# Fitting a minibinder to anthranilate synthase

An isoleucine on a loop of anthranilate synthase, from Gammaproteobacteria, offers a hydrophobic knob amid largely polar neighbours. A helical minibinder of 63 residues is modelled around it. All structures and binding outcomes here are computed predictions, and none has been measured in the laboratory.

Target sequence: MANVLFIDNFDSFTYNLVDEFKSLGHQVTVVRNTVATDVLVELSQQHDLVVISPGPGDPQQAGNCLSFLTQVKGRVPVLGICLGHQLLIEQAGGRIGLAPLPVHGKTAALRHKQSHCFADLPNPLTVGRYHSLVALSVPDDFEVLATVDDLVMAIYQPKQRLLGFQFHPESILTTQGNQLLEQSIQLLMND

Starting binder sequence: MTVKERFEELAKGRLTPEELEDFWEDIEANVEKFGTTLEEAYEILRKNPEWLEYRIRFYRRRR

A model of the two together, with the target as the first chain:
């Protein structure tokens, strides 16, 4: 059981992701991305894991998330979903922008390296995704764990314990998402 | 048989009526959010039966 600090970026389905963590037996404290950076940092030090939610817009519009990540990076593990994934990449110096080709909101066949949180999962893995923004570049110190075609869909930074998914593991259409989230928490918690 | 009833059959009688309503609402929300179809969602769940155990746990821990 982990104590999760969930930073909500005003996602329409926030409580689906929260309920996934609760269904895995974790305790979840929800705060909005508008909470002051120093308060977010203090709260993060009293939790085992920070989760940054999906949400509208781009990383620059995600409240205090970038300033939080700058101050906390490396001191608490962070899992970023969709917008949260993009925030991890942008904070680290990567670039987020429009996909070179239109990305339709559909399920996709995710190809992965069978490593870390993806160990023992089917390859390809069916995932739900909806996004107009993607990583155009990923910093060299991030490992790319999964892709759809050539689009980066999962990243991992082991030193700072950062993990990001561009897709939605909380979706009922991501049928292995519960196991993926469980293995992600185990990876980030070093248990 | 209705589309809803086809989805309910995937639950193999293991969800309560209240859980079946939650399940159907989840399906409709995800079809809309991801711009897919009910037929594609049905095939995903049919081909990947592990969803059921996870969703039983999910619905019952919410309550």
């Amino acid at each position: 059981m982990a104590n999760v600090l969930f930073i909500d970026n005003f996602d329409s389905f926030t409580y689906n992701l929260v309920d996934e963590f609760k269904s895995l037996g974790h305790q979840v404290t929800v705060v909005r991305n508008t909470v002051a950076t120093d308060v977010l940092v203090e709260l993060s030090q009293q939790h085992d894991l920070v989760v940054i939610s999906p949400g509208p817009g781009d990383p620059q519009q995600a409240g205090n998330c970038l300033s939080f990540l700058t101050q906390v990076k490396g001191r608490v593990p962070v899992l970023g979903i969709c917008l949260g994934h993009q925030l991890l990449i942008e904070q680290a110096g990567g670039r987020i922008g429009l996909a070179p080709l239109p990305v339709h909101g559909k399920t996709a066949a995710l190809r992965h390296k069978q490593s870390h949180c993806f160990a023992d999962l089917p390859n390809p893995l069916t995932v739900g995704r909806y996004h107009s923004l993607v990583a155009l570049s990923v910093p060299d110190d991030f490992e790319v764990l999964a892709t759809v075609d050539d689009l980066v869909m999962a990243i991992y930074q082991p030193k700072q314990r950062l993990l990001g998914f561009q897709f939605h593991p909380e979706s009922i259409l991501t049928t292995q998402g519960n196991q993926l989230l469980e293995q992600s928490i185990q990876l980030l918690m070093n248990d | 048989m209705t589309v809803k009833e086809r989805f309910e059959e995937l639950a193999k009688g293991r969800l309560t009526p209240e859980e079946l309503e939650d399940f159907w609402e989840d399906i409709e929300a995800n079809v809309e959010k991801f711009g897919t179809t009910l037929e594609e969602a049905y095939e995903i769940l049919r081909k990947n039966p592990e969803w059921l155990e996870y969703r039983i746990r999910f619905y019952r821990r919410r309550r």

The knob is target Ile172. Binder helix 2 lies against it and reaches target Phe13 and Tyr130, helix 3 touches target Thr107, and helix 4 runs from target Thr175 to the acidic pair Asp19 and Glu20. Each mutant is made from, and compared with, the best design so far, called the incumbent.

## The ends of helix 4

Binder Asn48, in the loop before helix 4, rests against target Thr175. What does Asn48→Leu do?

Predicted affinity falls, and Asn48 stays. Leucine still touches Thr175, and binder Trp51 gains contact with target Ile172. However, binder Ile27 leaves Ile172, and hydrogen bonds are lost from binder Phe34 to target Lys106 and from binder Glu50 to Thr175. The small polar asparagine may support a loop shape that positions the helices.

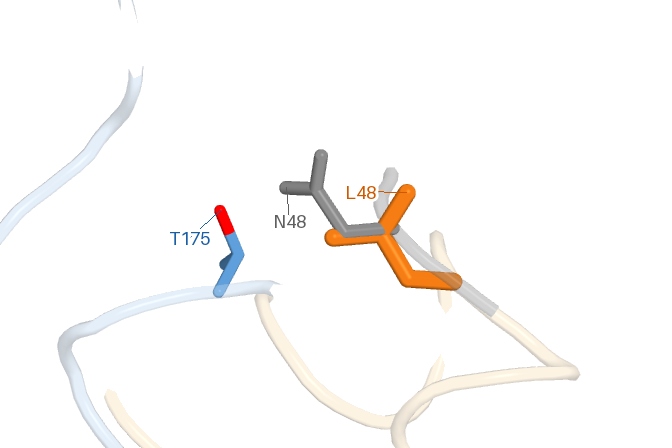
Asn48→Leu beside target Thr175, with the old side chain in gray, the new one in orange and the target in blue. Throughout, dashed lines are the polar contacts of just the one model drawn; the text counts only contacts that most of the models share.

At the far end of the helix, binder Arg62 lies against target Asp19 and forms a salt bridge with it. How does Arg62→Gln fare?

This mutant is expected to be a far weaker binder and is set aside. It cannot be placed on the target with confidence, so its contacts are unknown. Glutamine is shorter and neutral, which suggests that reach or positive charge matters opposite Asp19.

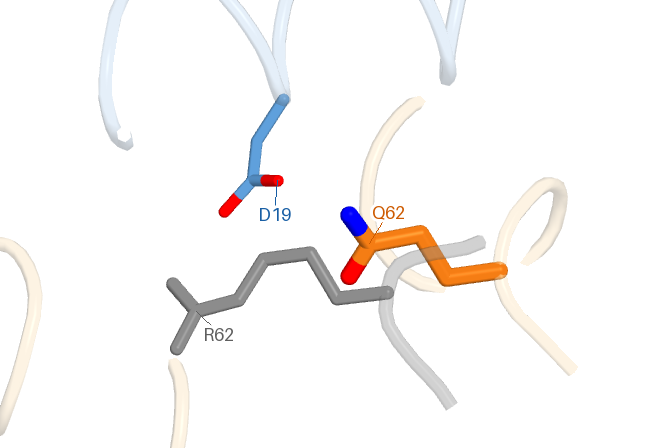
Arg62→Gln beside target Asp19.

Binder Glu50 touches and hydrogen-bonds to target Thr175 and Gln176. What follows when Glu50→Lys reverses its charge?

Predicted affinity rises, and the mutant becomes the incumbent. Lys50 keeps only the packing against Gln176, and binder Arg61 loses its hydrogen bond to the backbone of target Ser23. Meanwhile, binder Asp26 and Leu45 both come into contact with target Ile172. Closer enclosure of that knob may outweigh the lost hydrogen bonds.

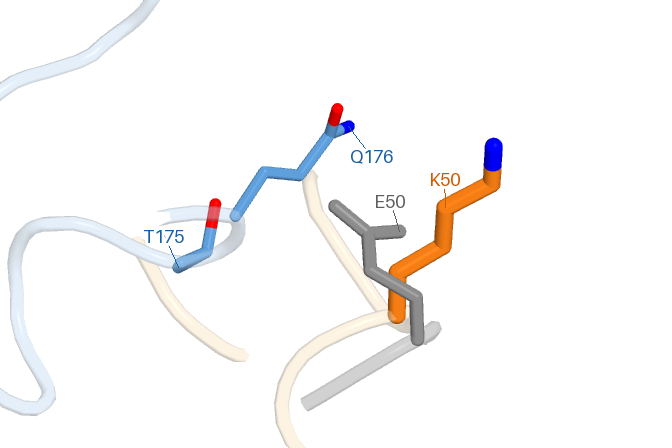
Glu50→Lys with target Thr175 and Gln176.

## The pocket beside target Tyr130

In the new incumbent, binder Phe34 nestles among target Lys106, Gly128, Arg129, Tyr130, His168, Ser171 and Leu173. What is the effect of adding a hydroxyl with Phe34→Tyr?

The mutant is far inferior by the score, so Phe34 remains. Tyrosine keeps most of those neighbours but trades contact with Lys106 for a backbone hydrogen bond to target Gly105. Binder Trp51 gains contacts along the Ile172 loop, while binder Asp26 and Ile27 leave Ile172 and binder Tyr54 loses its hydrogen bond to target Gln179. The hydroxyl may be hard to accommodate without shifting the binder.

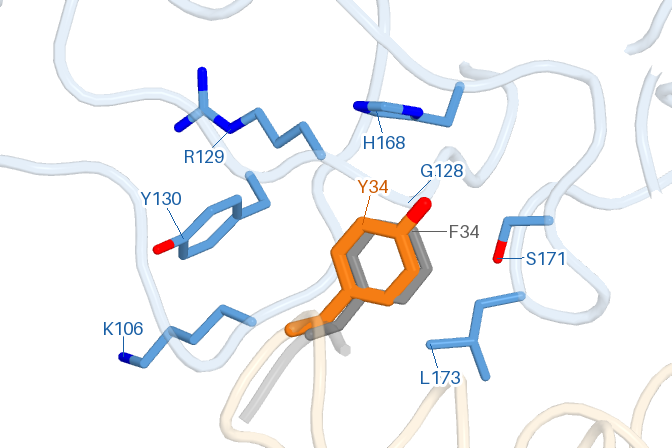
Phe34→Tyr among target Lys106, Gly128, Arg129, Tyr130, His168, Ser171 and Leu173.

## The middle of helix 4

Binder Tyr54 lies against target Asn178 and Gln179, hydrogen-bonding to the latter. Which way does Tyr54→Arg move the prediction?

Predicted affinity falls, and the substitution is dropped. Arginine forms a salt bridge with target Glu20, hydrogen-bonds to the backbone of target Pro169, Ser171 and Thr174, and touches Gly177 and Asn178. Yet binder Asp26 and Leu45 lose target Ile172, and binder Phe34 loses target Leu173. The new polar bonds perhaps fail to repay the lost packing and the cost of stripping water from a charge.

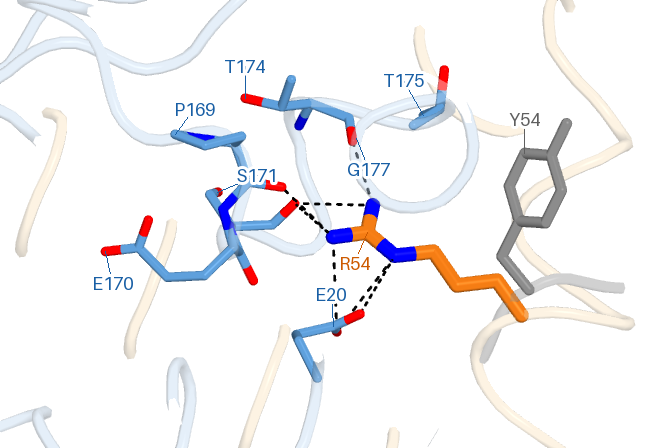
Tyr54→Arg with target Glu20, Pro169, Ser171, Thr174 and Gly177.

What if the same tyrosine, still against target Asn178 and Gln179, undergoes Tyr54→Trp?

A stronger binder is expected, and this mutant takes over as the incumbent, carrying Lys50 with it. Tryptophan hydrogen-bonds to target Glu20 and lies against Glu20, Glu170, Ile172, Thr175 and Asn178. Its broad ring probably helps by spanning the space between the target's Glu20 helix and Ile172 loop. The gain comes although Gln179 is left behind, binder Phe34 loses target Leu173, and binder Arg57 loses its hydrogen bond to Asn178.

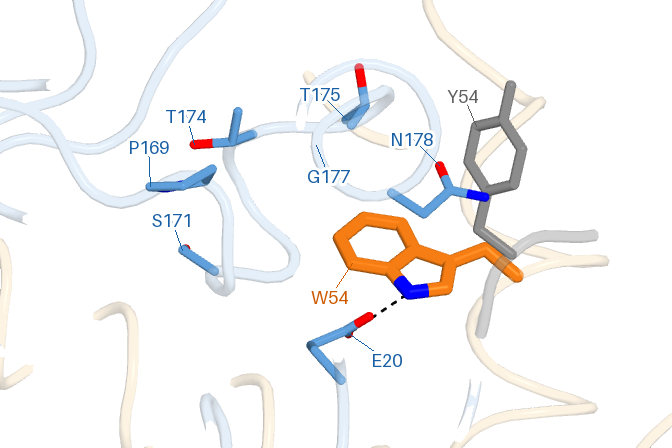
Tyr54→Trp with target Glu20, Pro169, Ser171, Thr175 and Asn178.

Binder Trp54 now links target Glu20 with the Ile172 loop. How does another ring bearing an NH group compare, in Trp54→His?

Predicted affinity falls sharply, so tryptophan is kept. Histidine touches and hydrogen-bonds to target Asn178 alone. The smaller ring appears unable to cover the same span or bury as much surface.

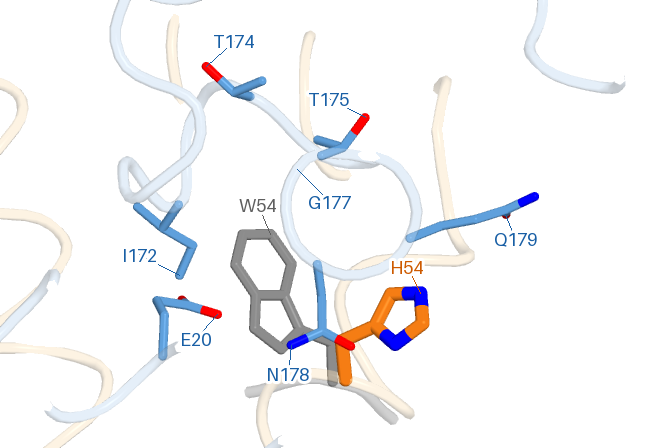
Trp54→His with target Glu20, Ile172, Thr175 and Asn178.

## Both flanks of the Ile172 loop

Binder Phe34 now sits against target Gly128, Arg129, Tyr130, His168 and Ser171, with a backbone hydrogen bond to Lys106. What comes of Phe34→Asn?

By the score, the mutant is far inferior, and the incumbent stands. No reliable bound arrangement emerges. A small amide would presumably leave much of the phenyl ring's space empty.

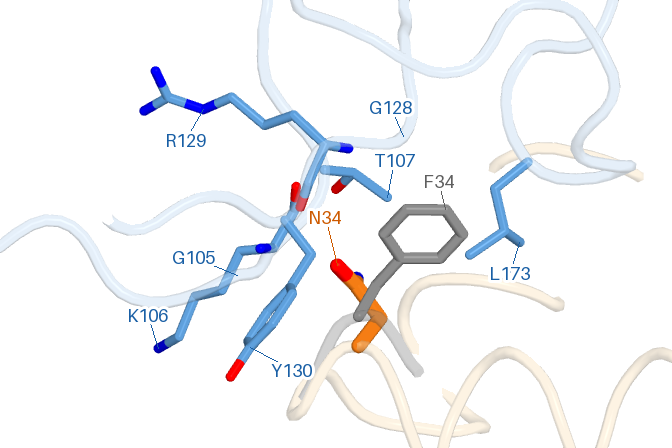
Phe34→Asn, laid onto the incumbent's pose, near target Lys106, Gly128, Arg129 and Tyr130.

Binder Arg55 forms a salt bridge with target Glu20, hydrogen-bonds to the backbone of Glu170 and leans on Ile172. What happens with Arg55→Met?

Predicted binding is much weaker, and Arg55 stays. The mutant's placement is too uncertain to read contacts from. Methionine is long and flexible and could in principle cover Ile172, but it cannot make arginine's polar bonds, which is the likely problem.

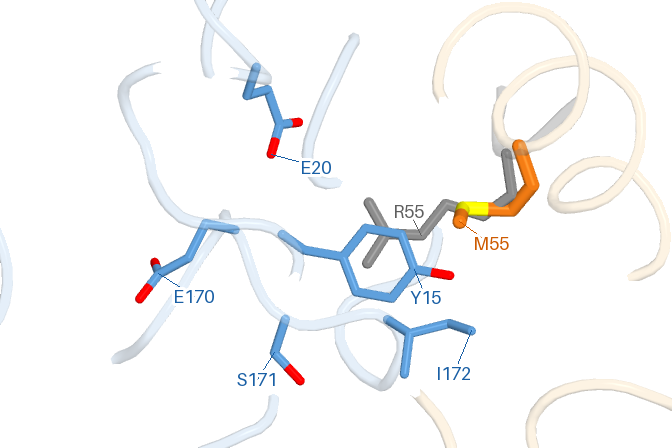
Arg55→Met with target Tyr15, Glu20, Glu170, Ser171 and Ile172.

Binder Arg57 only grazes target Ser23 and Asn178. Does Arg57→Ile change anything?

The mutant is inferior by the score and is not kept. Isoleucine just brushes Ser23, and binder Gly35 gains a backbone hydrogen bond with target Gly105. These contacts do not explain the decline. One possibility is that a β-branched residue suits the helix less well.

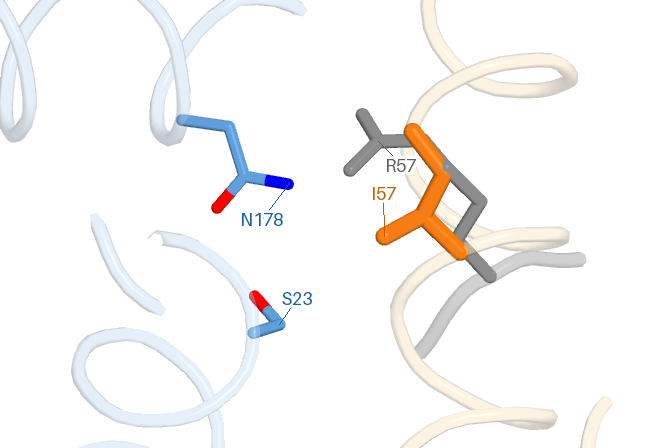
Arg57→Ile near target Ser23 and Asn178.

Binder Phe58 covers target Asp19 and Glu20. Where does Phe58→Ile leave the design?

Predicted affinity drops, leaving the incumbent in place. Isoleucine touches the same residues, and binder Arg57 regains its hydrogen bond to target Asn178. Further along the helix, binder Lys50 parts from target Gln176 and binder Trp51 from target Thr175. The flat ring may seat helix 4 better than a branched side chain does.

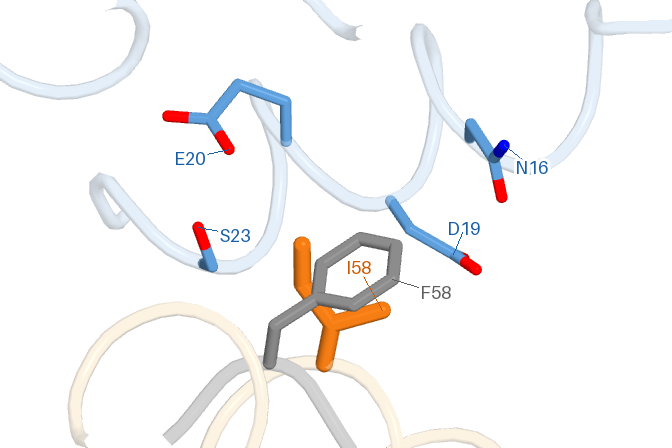
Phe58→Ile with target Asn16, Asp19, Glu20 and Ser23.

Binder Asn48 still rests on target Thr175. What does a much larger side chain do there, in Asn48→Trp?

The expected result is a far weaker binder, so asparagine remains. Tryptophan keeps the Thr175 contact, but binder Phe23, Asp26 and Ile27 all lose target Ile172. Instead, binder Asn30 hydrogen-bonds to the Ile172 backbone, and binder Thr36 and Ile44 meet target Leu173. As with leucine, a bulkier, more hydrophobic residue in this loop seems to disturb the way helix 2 meets the knob.

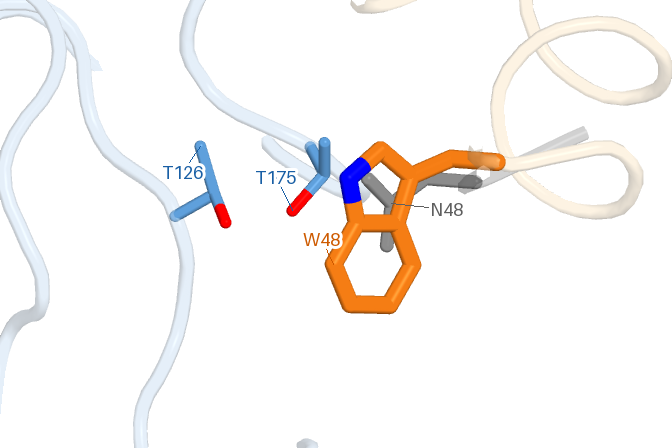
Asn48→Trp with target Thr126 and Thr175.

Binder Arg55 touches hydrophobic target Ile172 as well as bonding to Glu20 and Glu170. How does Arg55→Ile perform?

It is far inferior by the score and is discarded. The prediction settles on no dependable complex. A short nonpolar side chain probably leaves the Glu20 carboxylate and the Glu170 backbone without the partner they had.

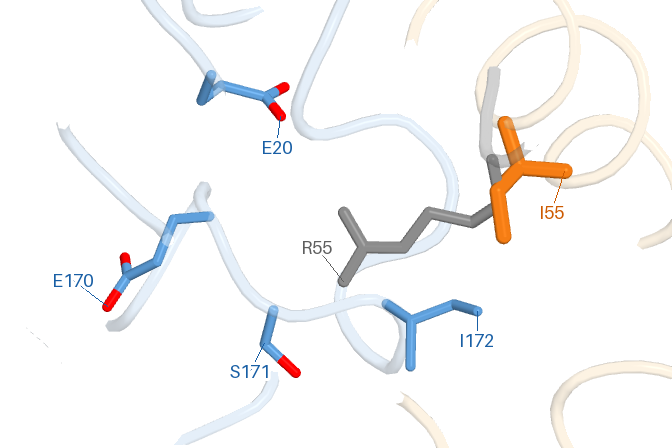
Arg55→Ile with target Glu20, Glu170, Ser171 and Ile172.

Tyrosine offers both a ring and a hydrogen-bond donor. What does Arg55→Tyr do where the binder's arginine meets target Glu20, Glu170 and Ile172?

Predicted affinity falls steeply, and the incumbent is unchanged. Again there is no trustworthy placement. Taken with methionine and isoleucine, this suggests that the position depends on arginine's positive charge and its ability to donate hydrogen bonds in several directions.

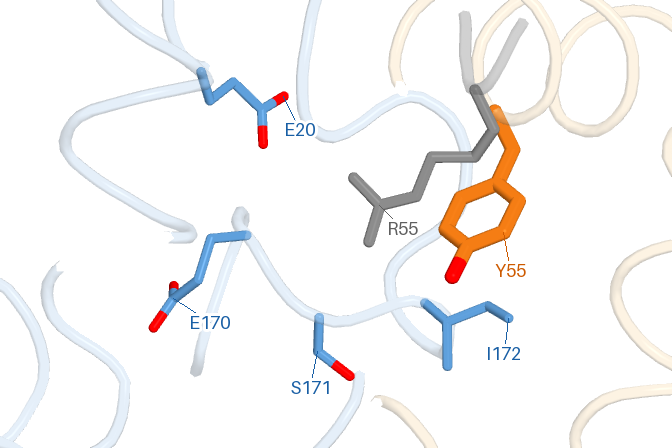
Arg55→Tyr with target Glu20, Glu170, Ser171 and Ile172.

## The faces of helices 2 and 3

Binder Lys33 lies against target Phe13. What is the result of the charge reversal Lys33→Glu?

The mutant is expected to bind more weakly, so Lys33 is retained. Glutamate still touches Phe13, while binder Ile44 loses contact with target Thr126. Target Asp11 and Glu170 are nearby and may repel the new negative charge.

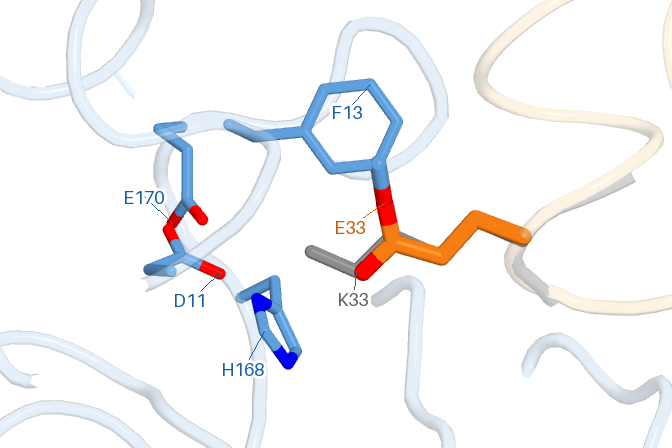
Lys33→Glu with target Asp11, Phe13, His168 and Glu170.

From helix 3, binder Leu45 presses against target Ile172. How does the design respond to Leu45→Tyr?

There is a large fall in predicted affinity, and leucine stays. The bound position is uncertain, so any explanation is tentative. A longer, rigid ring with a polar tip may crowd Ile172 or upset the packing between the binder's own helices.

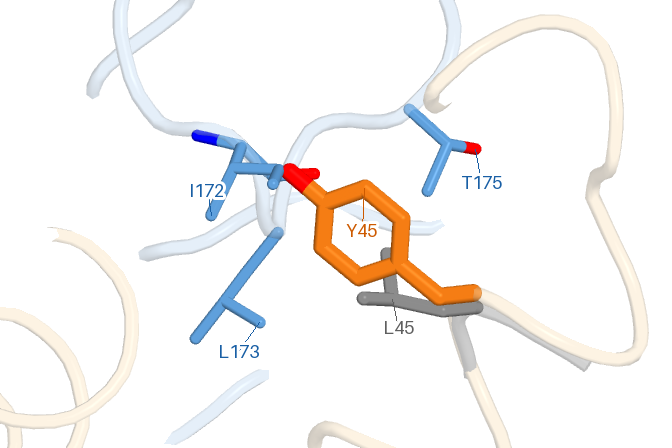
Leu45→Tyr, laid onto the incumbent's pose, near target Ile172, Leu173 and Thr175.

Binder Phe34 occupies the pocket lined by target Gly128, Arg129, Tyr130, His168 and Ser171. What does the broader ring of Phe34→Trp bring?

The mutant is far inferior by the score and is not carried forward. It cannot be positioned reliably on the target. The indole is probably too large for this pocket.

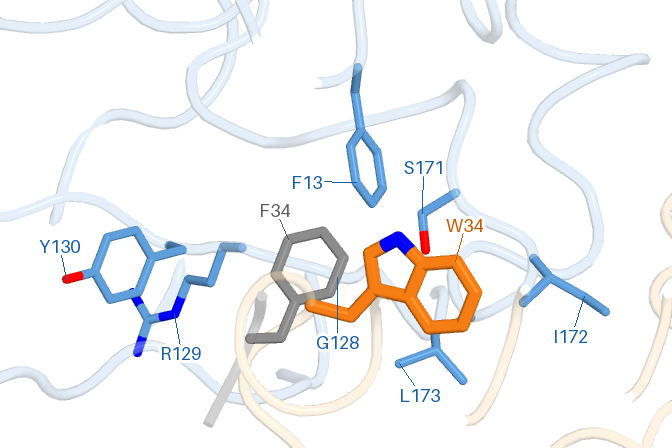
Phe34→Trp, laid onto the incumbent's pose, near target Phe13, Gly128, Arg129, Tyr130 and Ser171.

Binder Phe34 holds that pocket and its backbone hydrogen bond to target Lys106. How does Phe34→Tyr fare now that the binder carries Trp54?

Predicted affinity again falls a long way, and phenylalanine is kept. Tyrosine touches the same pocket residues and adds target Leu173, but the bond to Lys106 disappears. A similar outcome in both backgrounds points to a local misfit of the hydroxyl.

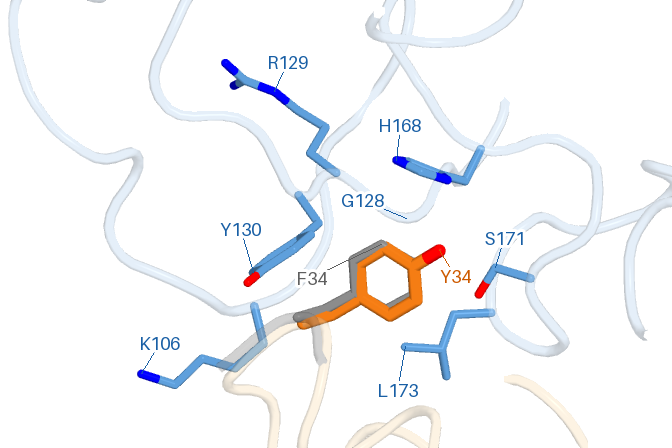
Phe34→Tyr with target Lys106, Gly128, Arg129, Tyr130, His168, Ser171 and Leu173.

## The whole interface

The best design carries Glu50→Lys and Tyr54→Trp, and it is expected to be a far stronger binder than the starting design. Its interface is predicted with confidence.

Final binder sequence: MTVKERFEELAKGRLTPEELEDFWEDIEANVEKFGTTLEEAYEILRKNPKWLEWRIRFYRRRR

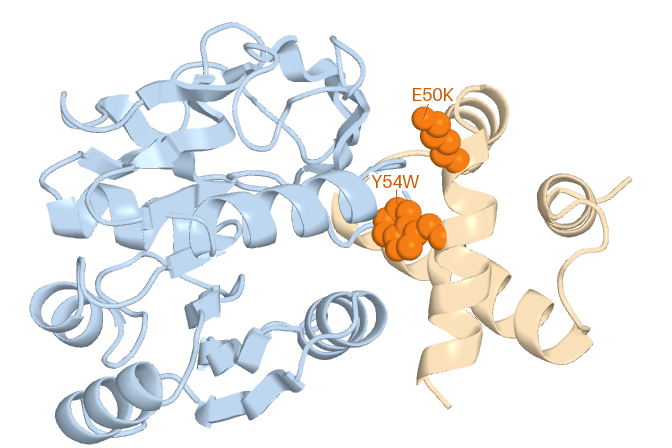
The final complex, with the target in pale blue, the binder in pale orange, and the side chains from Glu50→Lys and Tyr54→Trp as orange spheres.

The predictions favor a binder that surrounds target Ile172, here with Phe23, Asp26, Ile27, Asn30, Leu45, Trp54 and Arg55. On one flank, they favor phenylalanine at binder position 34, a plain aromatic ring sized for the pocket beside target Tyr130. On the other, they favor a broad tryptophan at 54 and a charged arginine at 55, both linking target Glu20 to the Ile172 loop. Leucine at 45 and arginine at 62, facing target Asp19, are each strongly preferred to the one alternative tried.

Around this core, the predictions prefer lysine at binder positions 33 and 50, a small polar asparagine at 48, arginine at 57 and an aromatic ring at 58. They disfavor resizing or adding polarity to the ring at 34, shrinking the ring at 54, removing the charge at 55 or 62, and adding bulk at 45 or 48. They also disfavor new hydrogen bonds that come at the cost of packing around target Ile172.